# Minibinder design review: an ARC6/PARC6 family protein

The target is an ARC6/PARC6 family protein from Romeriopsis navalis, possibly a single domain of it, and the starting design is a 66-residue minibinder.

Target sequence: MNKATAQNVLQFWFAAKKAAFGPSHNTTKLAEILTEPRLSDWRSESIGAKQEALIIAYEHEMEVRAVEVDPDNPDQATITAFVREQRTYTKEDSPIDDRTDELVLNYSVVREAGQWKIKNW

Starting design: QRLERERARKEALLERARARLAQFPPPQPESQEVQSPKYPYPPENDYAQALVALIRYLEEELEAMQ

This is the structural model for those sequences.
Amino acid sequence: MNKATAQNVLQFWFAAKKAAFGPSHNTTKLAEILTEPRLSDWRSESIGAKQEALIIAYEHEMEVRAVEVDPDNPDQATITAFVREQRTYTKEDSPIDDRTDELVLNYSVVREAGQWKIKNW
Amino acid sequence: QRLERERARKEALLERARARLAQFPPPQPESQEVQSPKYPYPPENDYAQALVALIRYLEEELEAMQ
Repeated sequence: MNKATAQNVLQFWFAAKKAAFGPSHNTTKLAEILTEPRLSDWRSESIGAKQEALIIAYEHEMEVRAVEVDPDNPDQATITAFVREQRTYTKEDSPIDDRTDELVLNYSVVREAGQWKIKNW
Repeated sequence: QRLERERARKEALLERARARLAQFPPPQPESQEVQSPKYPYPPENDYAQALVALIRYLEEELEAMQ
């Protein structure tokens, strides 16, 4: 895994997150980018948000700062990234709040069947 | 009458949102690294934070309907 691959992984995660909490509440992309334990957590949260007619609109800025591949296991790595995340919350077509966070996150990633997936952060 | 139904619906939504939020206990400081105000929300808290926002919104709307 290099920085370009890590950027693609995180961009795919942001797209999957947007779909899971956007108007469609589509969770199918989550399984393409997440593995356990985070996969089950985020599926359950999206189902709950859909039942509440709650939408989260995300906007992201991201910079991969480091990628560290486990020297003993090439199918495991850590991605360190700066992430700016804007969230706009909507309930039944009414905006209810917004927030912006600036974060430095350490993503634990594993390669499964030739695909990198985020396990934890 | 219409306002009464609207108020009852919002009260039911508020009760449900509160019940769902209660299922997200805060991390115990002894069981994991304590996050500072500068660090990200735990990933499972994005929905919990949306519930907090929803609860505040519904409380404000119900208060305005009195």

All structures and binding outcomes here are computed predictions, not measurements.

The binder sits on the target with two helices and the loop between them. From helix 1, Arg9 forms a salt bridge with target Glu92, and Arg16 and Arg20 pair with target Glu52. Along helix 2, Asp46 and Tyr47 meet the target's helices and adjoining strands, while Ala50, Ala53, Leu54 and Tyr57 cover target Tyr89, Lys91 and Ile96.

## 1. Arg9→Asn and Tyr57→Val

Binder Arg9 pairs with target Glu92, and Tyr57 rests on target Ile96. These mutations in the binder weaken predicted binding.

The variant has no reliable placement on the target. Losing a charge pair or an aromatic ring could each be responsible.

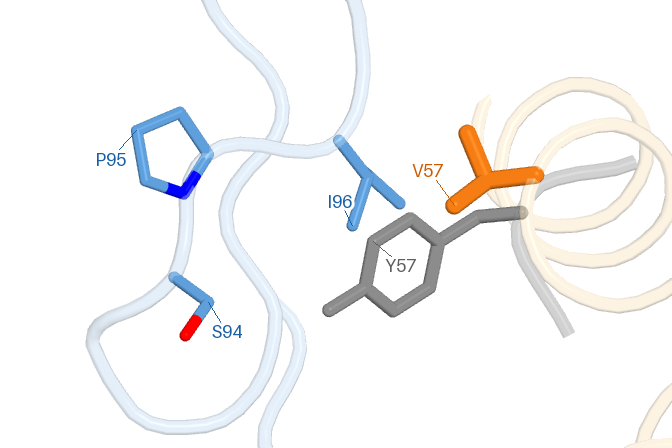
Tyr57→Val near target Ser94, Pro95 and Ile96, with the old side chain gray, the new one orange and target residues blue. Throughout, dashed lines are the polar contacts of just the one model drawn; a bond that most other predictions lack is treated as absent in the text.

## 2. Arg20→Val and Tyr57→Asp

Binder Arg20 hydrogen-bonds to target Gln51 and pairs with Glu52, while Tyr57 covers target Ile96. The predicted binding verdict is much worse.

No dependable complex emerges. Valine cannot make arginine's polar bonds, and aspartate is a poor partner for isoleucine, so both changes are suspect.

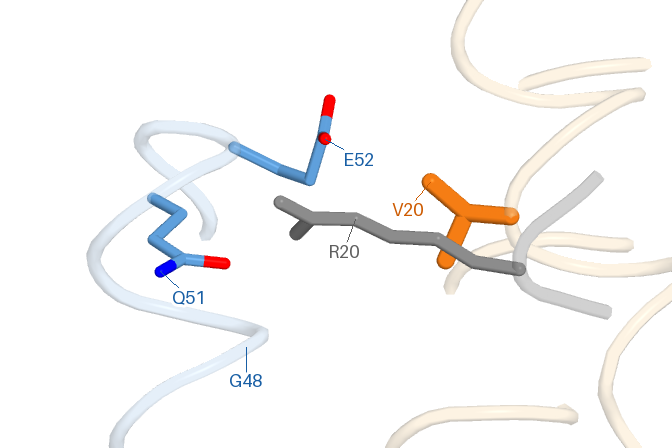
Arg20→Val beside target Gly48, Gln51 and Glu52.

## 3. Asp46→Gln and Leu54→Met

Binder Asp46 forms salt bridges with target Lys17 and Arg87, and Leu54 lies against target Lys91 and Ile96. The two mutations reduce expected binding.

The docking becomes uncertain. Neutral glutamine gives up both salt bridges, a plausible cause, though the more flexible methionine may contribute.

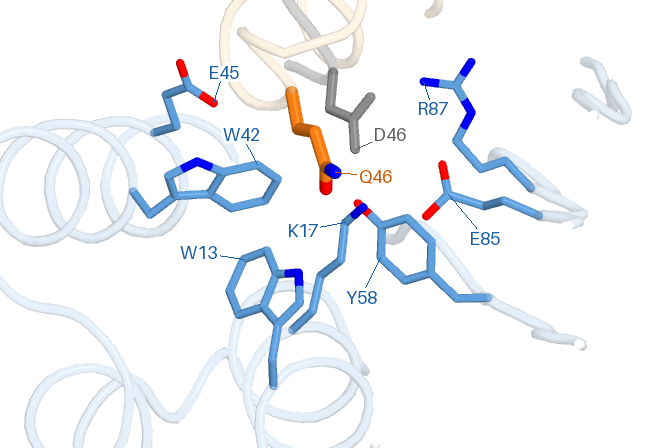
Asp46→Gln, overlaid on the earlier pose, near target Lys17, Trp42, Glu85 and Arg87.

## 4. Arg9→Lys and Glu44→Ser

Binder Arg9 and Glu44 pair with target Glu92 and Arg38, respectively. These mutations leave predicted binding about as it is, and are not kept.

Lys9 finds no lasting partner, and Ser44 touches target Trp121. Neither salt bridge appears essential, although the new contact may offset their loss.

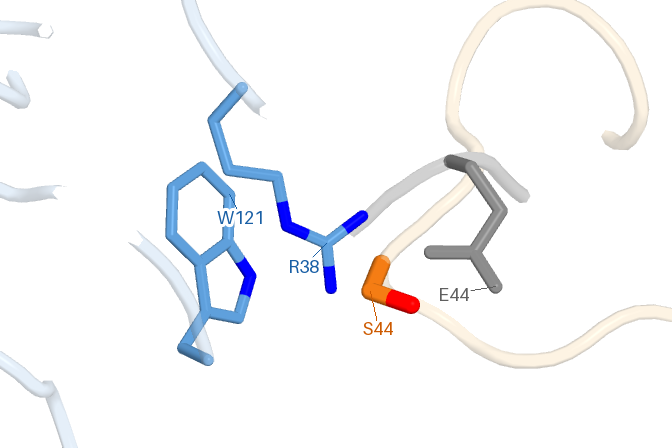
Glu44→Ser near target Arg38 and Trp121, with the old binder overlaid on the new pose.

## 5. Tyr57→Met

This round changes only binder Tyr57, which leans on target Ile96. The computed verdict is that binding worsens.

The model cannot place the variant with confidence. Methionine is hydrophobic too, so the position probably needs something more specific, such as a broad, rigid ring.

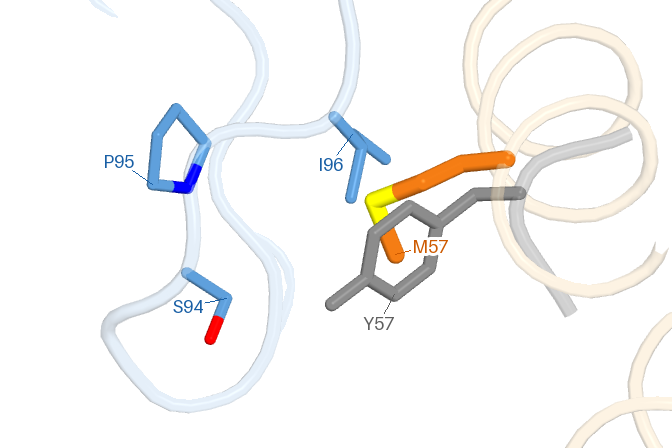
Tyr57→Met near target Ser94, Pro95 and Ile96.

## 6. Leu13→Gln

Binder Leu13, in helix 1, only grazes target Glu52 and Lys91. Glutamine greatly improves predicted binding, and this variant becomes the best design so far.

Gln13 hydrogen-bonds to target Glu92, and binder Tyr57 gains contact with target Lys91. An amide likely suits this charged patch because it can bond where leucine cannot.

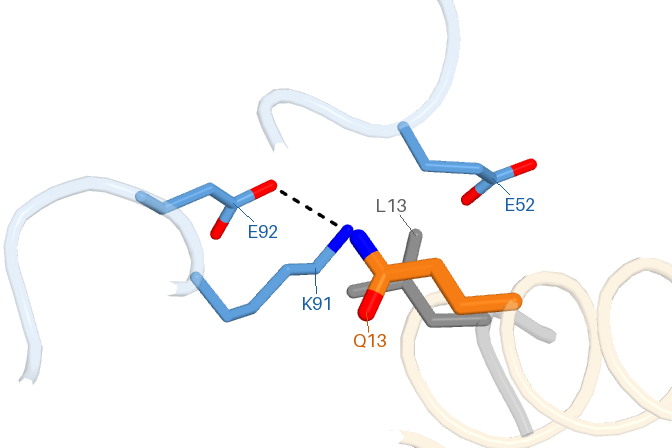
Leu13→Gln among target Glu52, Lys91 and Glu92.

## 7. Tyr47→Asn and Ala53→Val

In helix 2, binder Tyr47 lies across target Glu45, Gly48, Ala49 and Leu54, and Ala53 touches target Tyr89. Together, the mutations sharply weaken modelled binding.

No trustworthy pose remains. Small, polar asparagine may cover the target helix poorly, but valine's share of the loss is unknown.

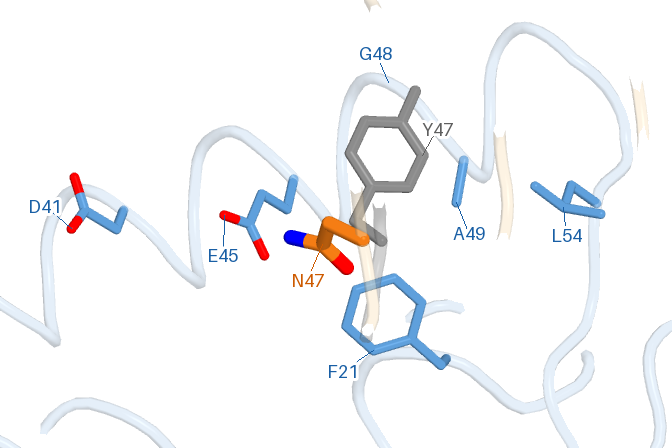
Tyr47→Asn, overlaid on the earlier pose, near target Glu45, Gly48, Ala49 and Leu54.

## 8. Tyr39→Phe and Tyr47→Ala

Binder Tyr39, in the loop, contacts target Tyr89 and Arg99 and hydrogen-bonds to Asp97, while Tyr47 covers the target helix around Gly48. Predicted binding holds roughly steady, and neither mutation is kept.

Phe39 rests on target Asp97 and Arg99, and Ala47 reaches only target Glu45. Binder Gln13 gains a hydrogen bond to target Lys91, while Arg20 loses its hold on target Gly48 and Glu52. The contacts do not explain why so much loss is tolerated.

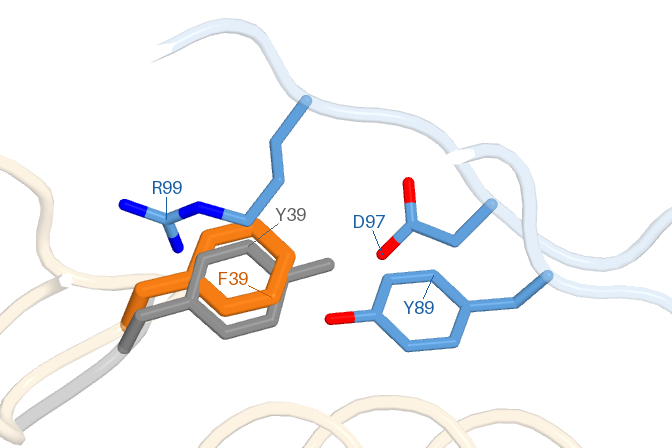
Tyr39→Phe near target Tyr89, Asp97 and Arg99.

## 9. Phe24→Tyr and Ala53→Ile

Binder Phe24, in the loop, brushes target Glu45, and Ala53 touches target Tyr89. The pair improves predicted binding and joins Gln13 in the best design so far.

Tyr24 hydrogen-bonds to target Glu45, and Ile53 spans target Tyr89, Ile96 and Asp97. Binder Glu44 also gains target Leu105, while binder Tyr39, Asp46 and Gln49 each lose a contact. The added hydroxyl, the fuller hydrophobic packing or both could explain the gain.

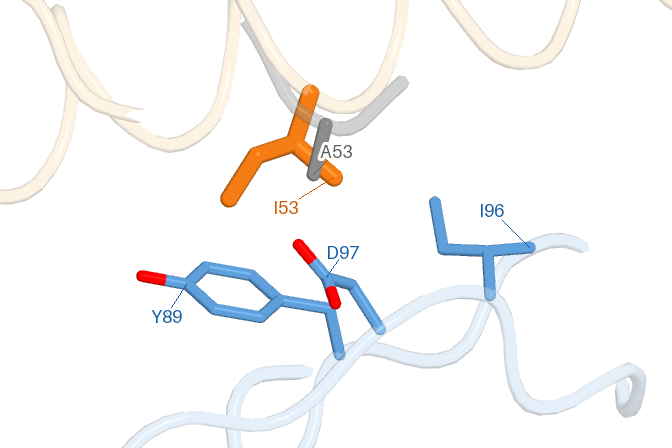
Ala53→Ile against target Tyr89, Ile96 and Asp97.

## 10. Arg20→Glu and Asn45→Tyr

Binder Arg20 engages target Gly48, Gln51 and Glu52, whereas Asn45, in the loop, has no consistent partner. These mutations in the binder greatly weaken expected binding.

The complex is no longer reliably predicted. Glutamate probably turns attraction to target Glu52 into repulsion, though the bulky Tyr45 could also interfere.

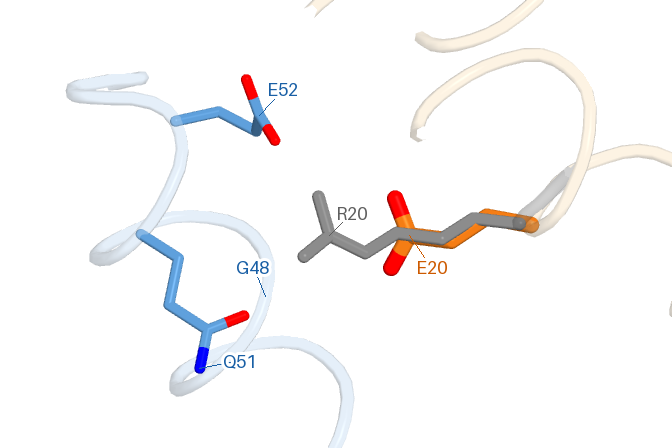
Arg20→Glu, overlaid on the earlier pose, near target Gly48, Gln51 and Glu52.

## 11. Pro43→Gln and Tyr47→Lys

Binder Pro43, in the loop, sits against target Asp101 and Leu103, and Tyr47 now covers target Phe21, Glu45, Gly48 and Ala49. The predicted verdict is far worse binding.

The binder shifts: Gln43 has no stable contact, and Lys47 retains only target Glu45. Binder Arg20 loses its bonds to target Gln51 and Glu52. Proline's rigidity may have braced the loop, or lysine's charge may suit this largely nonpolar patch poorly.

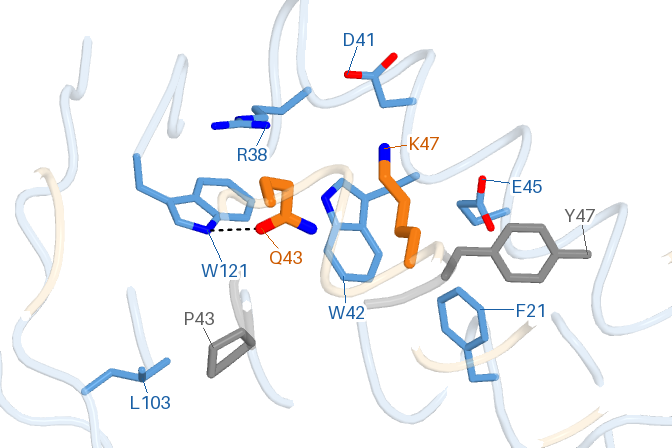
Tyr47→Lys and Pro43→Gln, with target residues including Phe21, Glu45 and Leu103.

## 12. Ser36→Asp and Glu44→Gly

In the binder loop, Ser36 makes no regular target contact, and Glu44 lies against target Leu105 and Trp121. The mutations improve computed binding, and both carry forward into the best design so far.

Asp36 just reaches target Arg99, and Gly44 skims target Arg38, Trp42 and Trp121. Binder Asp46 loses its salt bridge with target Arg87. These contacts do not account for the gain, though attraction to Arg99 or an easier turn at glycine might.

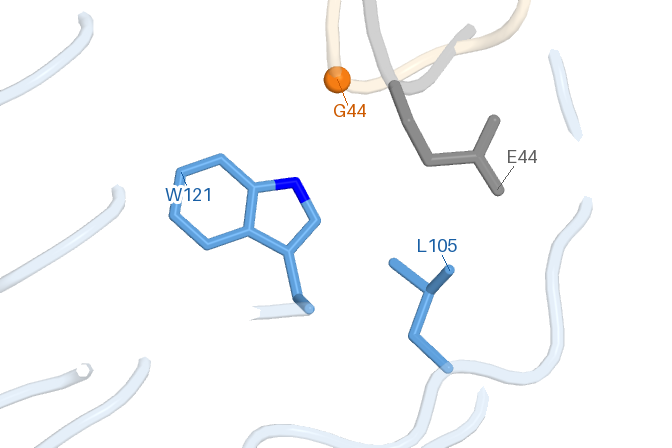
Glu44→Gly near target Leu105 and Trp121.

## 13. Tyr39→Phe and Tyr57→Lys

Binder Tyr39 hydrogen-bonds to target Asp97 and the Asp98 backbone and leans on Arg99, while Tyr57 covers target Lys91 and Ile96. This pair weakens predicted binding.

Phe39 keeps only target Arg99, and Lys57 only target Ile96. Binder Gln13 switches from target Glu92 to Glu52, and binder Lys10 comes close to the like-charged target Lys91. Since Phe39 was tolerated in round 8, the lost ring at 57 is the likelier cause.

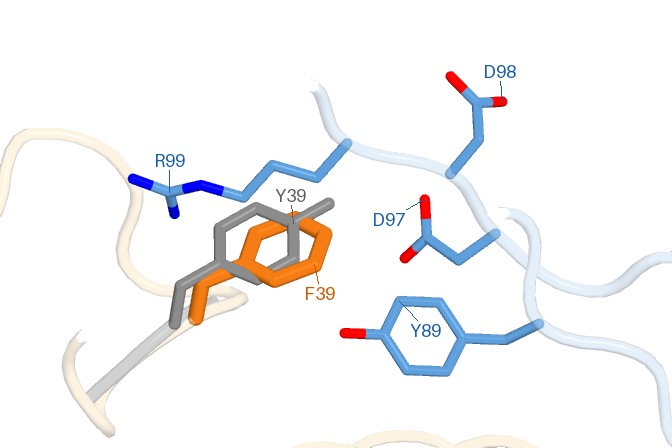
Tyr39→Phe near target Tyr89, Asp97, Asp98 and Arg99.

## 14. Asp46→Lys and Gln49→Phe

Binder Asp46 pairs with target Lys17, touches Trp42 and hydrogen-bonds to Tyr58, while Gln49, also in helix 2, grazes target Tyr89. The modelled verdict is a large drop in binding.

The pose moves, leaving Lys46 without a steady partner and Phe49 only brushing target Arg87 and Tyr89. Binder Tyr39 and Tyr47 also lose contacts. Lysine is probably repelled by target Lys17 and Arg87, although phenylalanine's bulk may matter too.

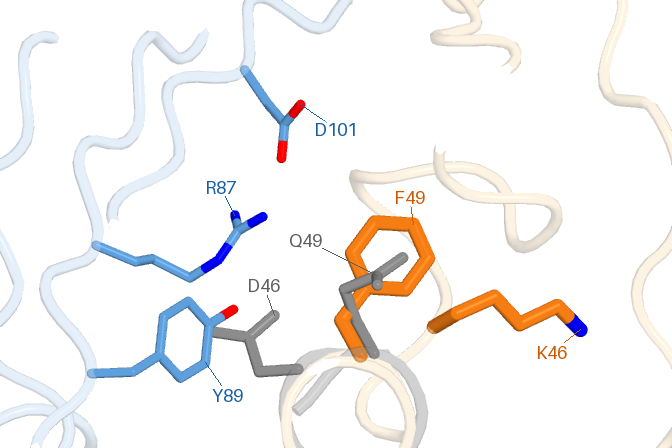
Asp46→Lys and Gln49→Phe near target Arg87, Tyr89 and Asp101, with the old binder overlaid on the new pose.

## 15. Tyr47→Glu and Leu54→Asp

Binder Tyr47 covers target Phe21, Glu45, Gly48 and Ala49, and Leu54 rests on target Glu52 and Lys91. The two acids greatly weaken predicted binding.

The variant finds no convincing position. Each mutation puts a negative charge beside a target glutamate, so repulsion probably compounds the lost packing.

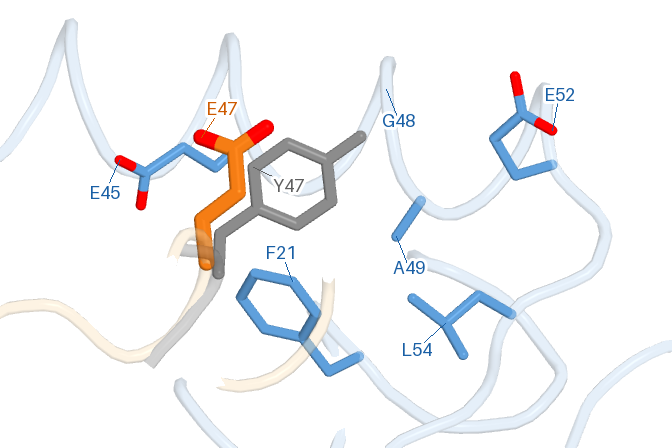
Tyr47→Glu, overlaid on the earlier pose, near target Phe21, Glu45, Gly48 and Ala49.

## 16. Arg56→Ser and Tyr57→Val

Binder Arg56 has no persistent target contact, while its neighbor Tyr57 lies on target Lys91 and Ile96. These mutations in the binder lower expected binding.

Ser56 likewise has no partner, and Val57 reaches only target Ile96. As in round 13, binder Gln13 trades target Glu92 for Glu52, and binder Lys10 approaches target Lys91. The repetition suggests that Tyr57 helps keep helix 1 in position.

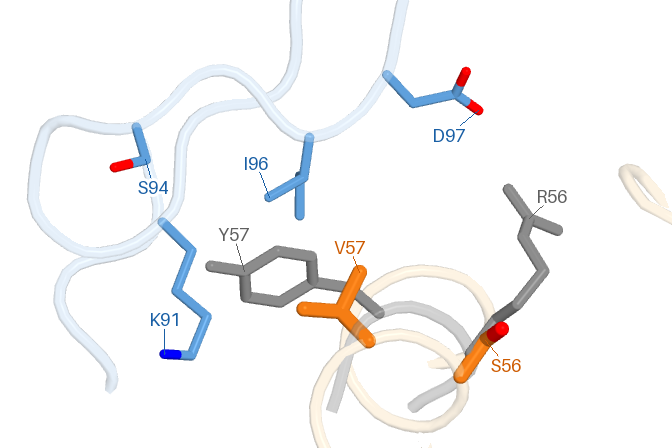
Tyr57→Val and Arg56→Ser near target Lys91, Ser94, Ile96 and Asp97.

## The final design and what the target favors

The best design overall comes from round 12 and carries Leu13→Gln, Phe24→Tyr, Ser36→Asp, Glu44→Gly and Ala53→Ile. Its interface is confidently modelled, and its predicted binding is far better than the starting design's.

Final design: QRLERERARKEAQLERARARLAQYPPPQPESQEVQDPKYPYPPGNDYAQALVILIRYLEEELEAMQ

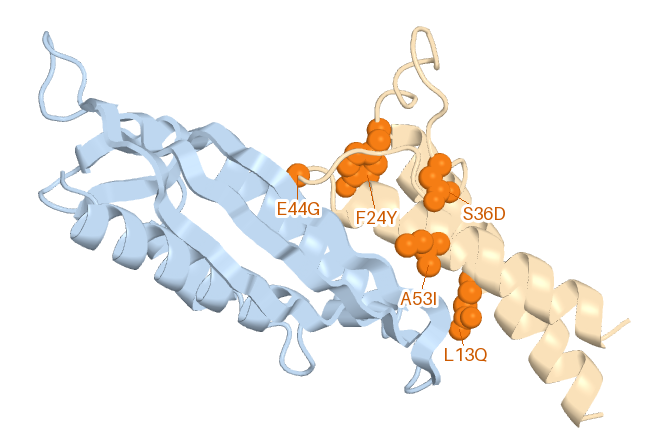
The whole final complex, with the target pale blue, the binder pale orange and side chains that differ from the start as orange spheres.

Along target Glu45, Gln51, Glu52 and Glu92, the predictions favor hydrogen-bond donors and positive charges: binder Gln13, Arg16, Arg20 and Tyr24. Gln13 is the only gain traced to a single mutation.

Over target Tyr89, Lys91 and Ile96, they favor hydrophobic cover from binder Ala50, Ile53, Leu54 and Tyr57. Every variant replacing Tyr57 fares worse, including methionine alone.

The predictions also favor an acid at binder position 46, facing target Lys17, and Tyr47 over target Phe21 and Gly48. Alanine at 47 is tolerated in one pairing, whereas variants with Asn, Lys or Glu there fare far worse. In the binder loop, Tyr39 and Pro43 contact the target strand from Asp97 to Leu103, and position 44 accepts small residues.

The changes to avoid, judging mostly from paired mutations, are reversing the charge at binder position 20 or 46, placing polar or charged groups at 47 or an acid at 54, and removing the ring at 57.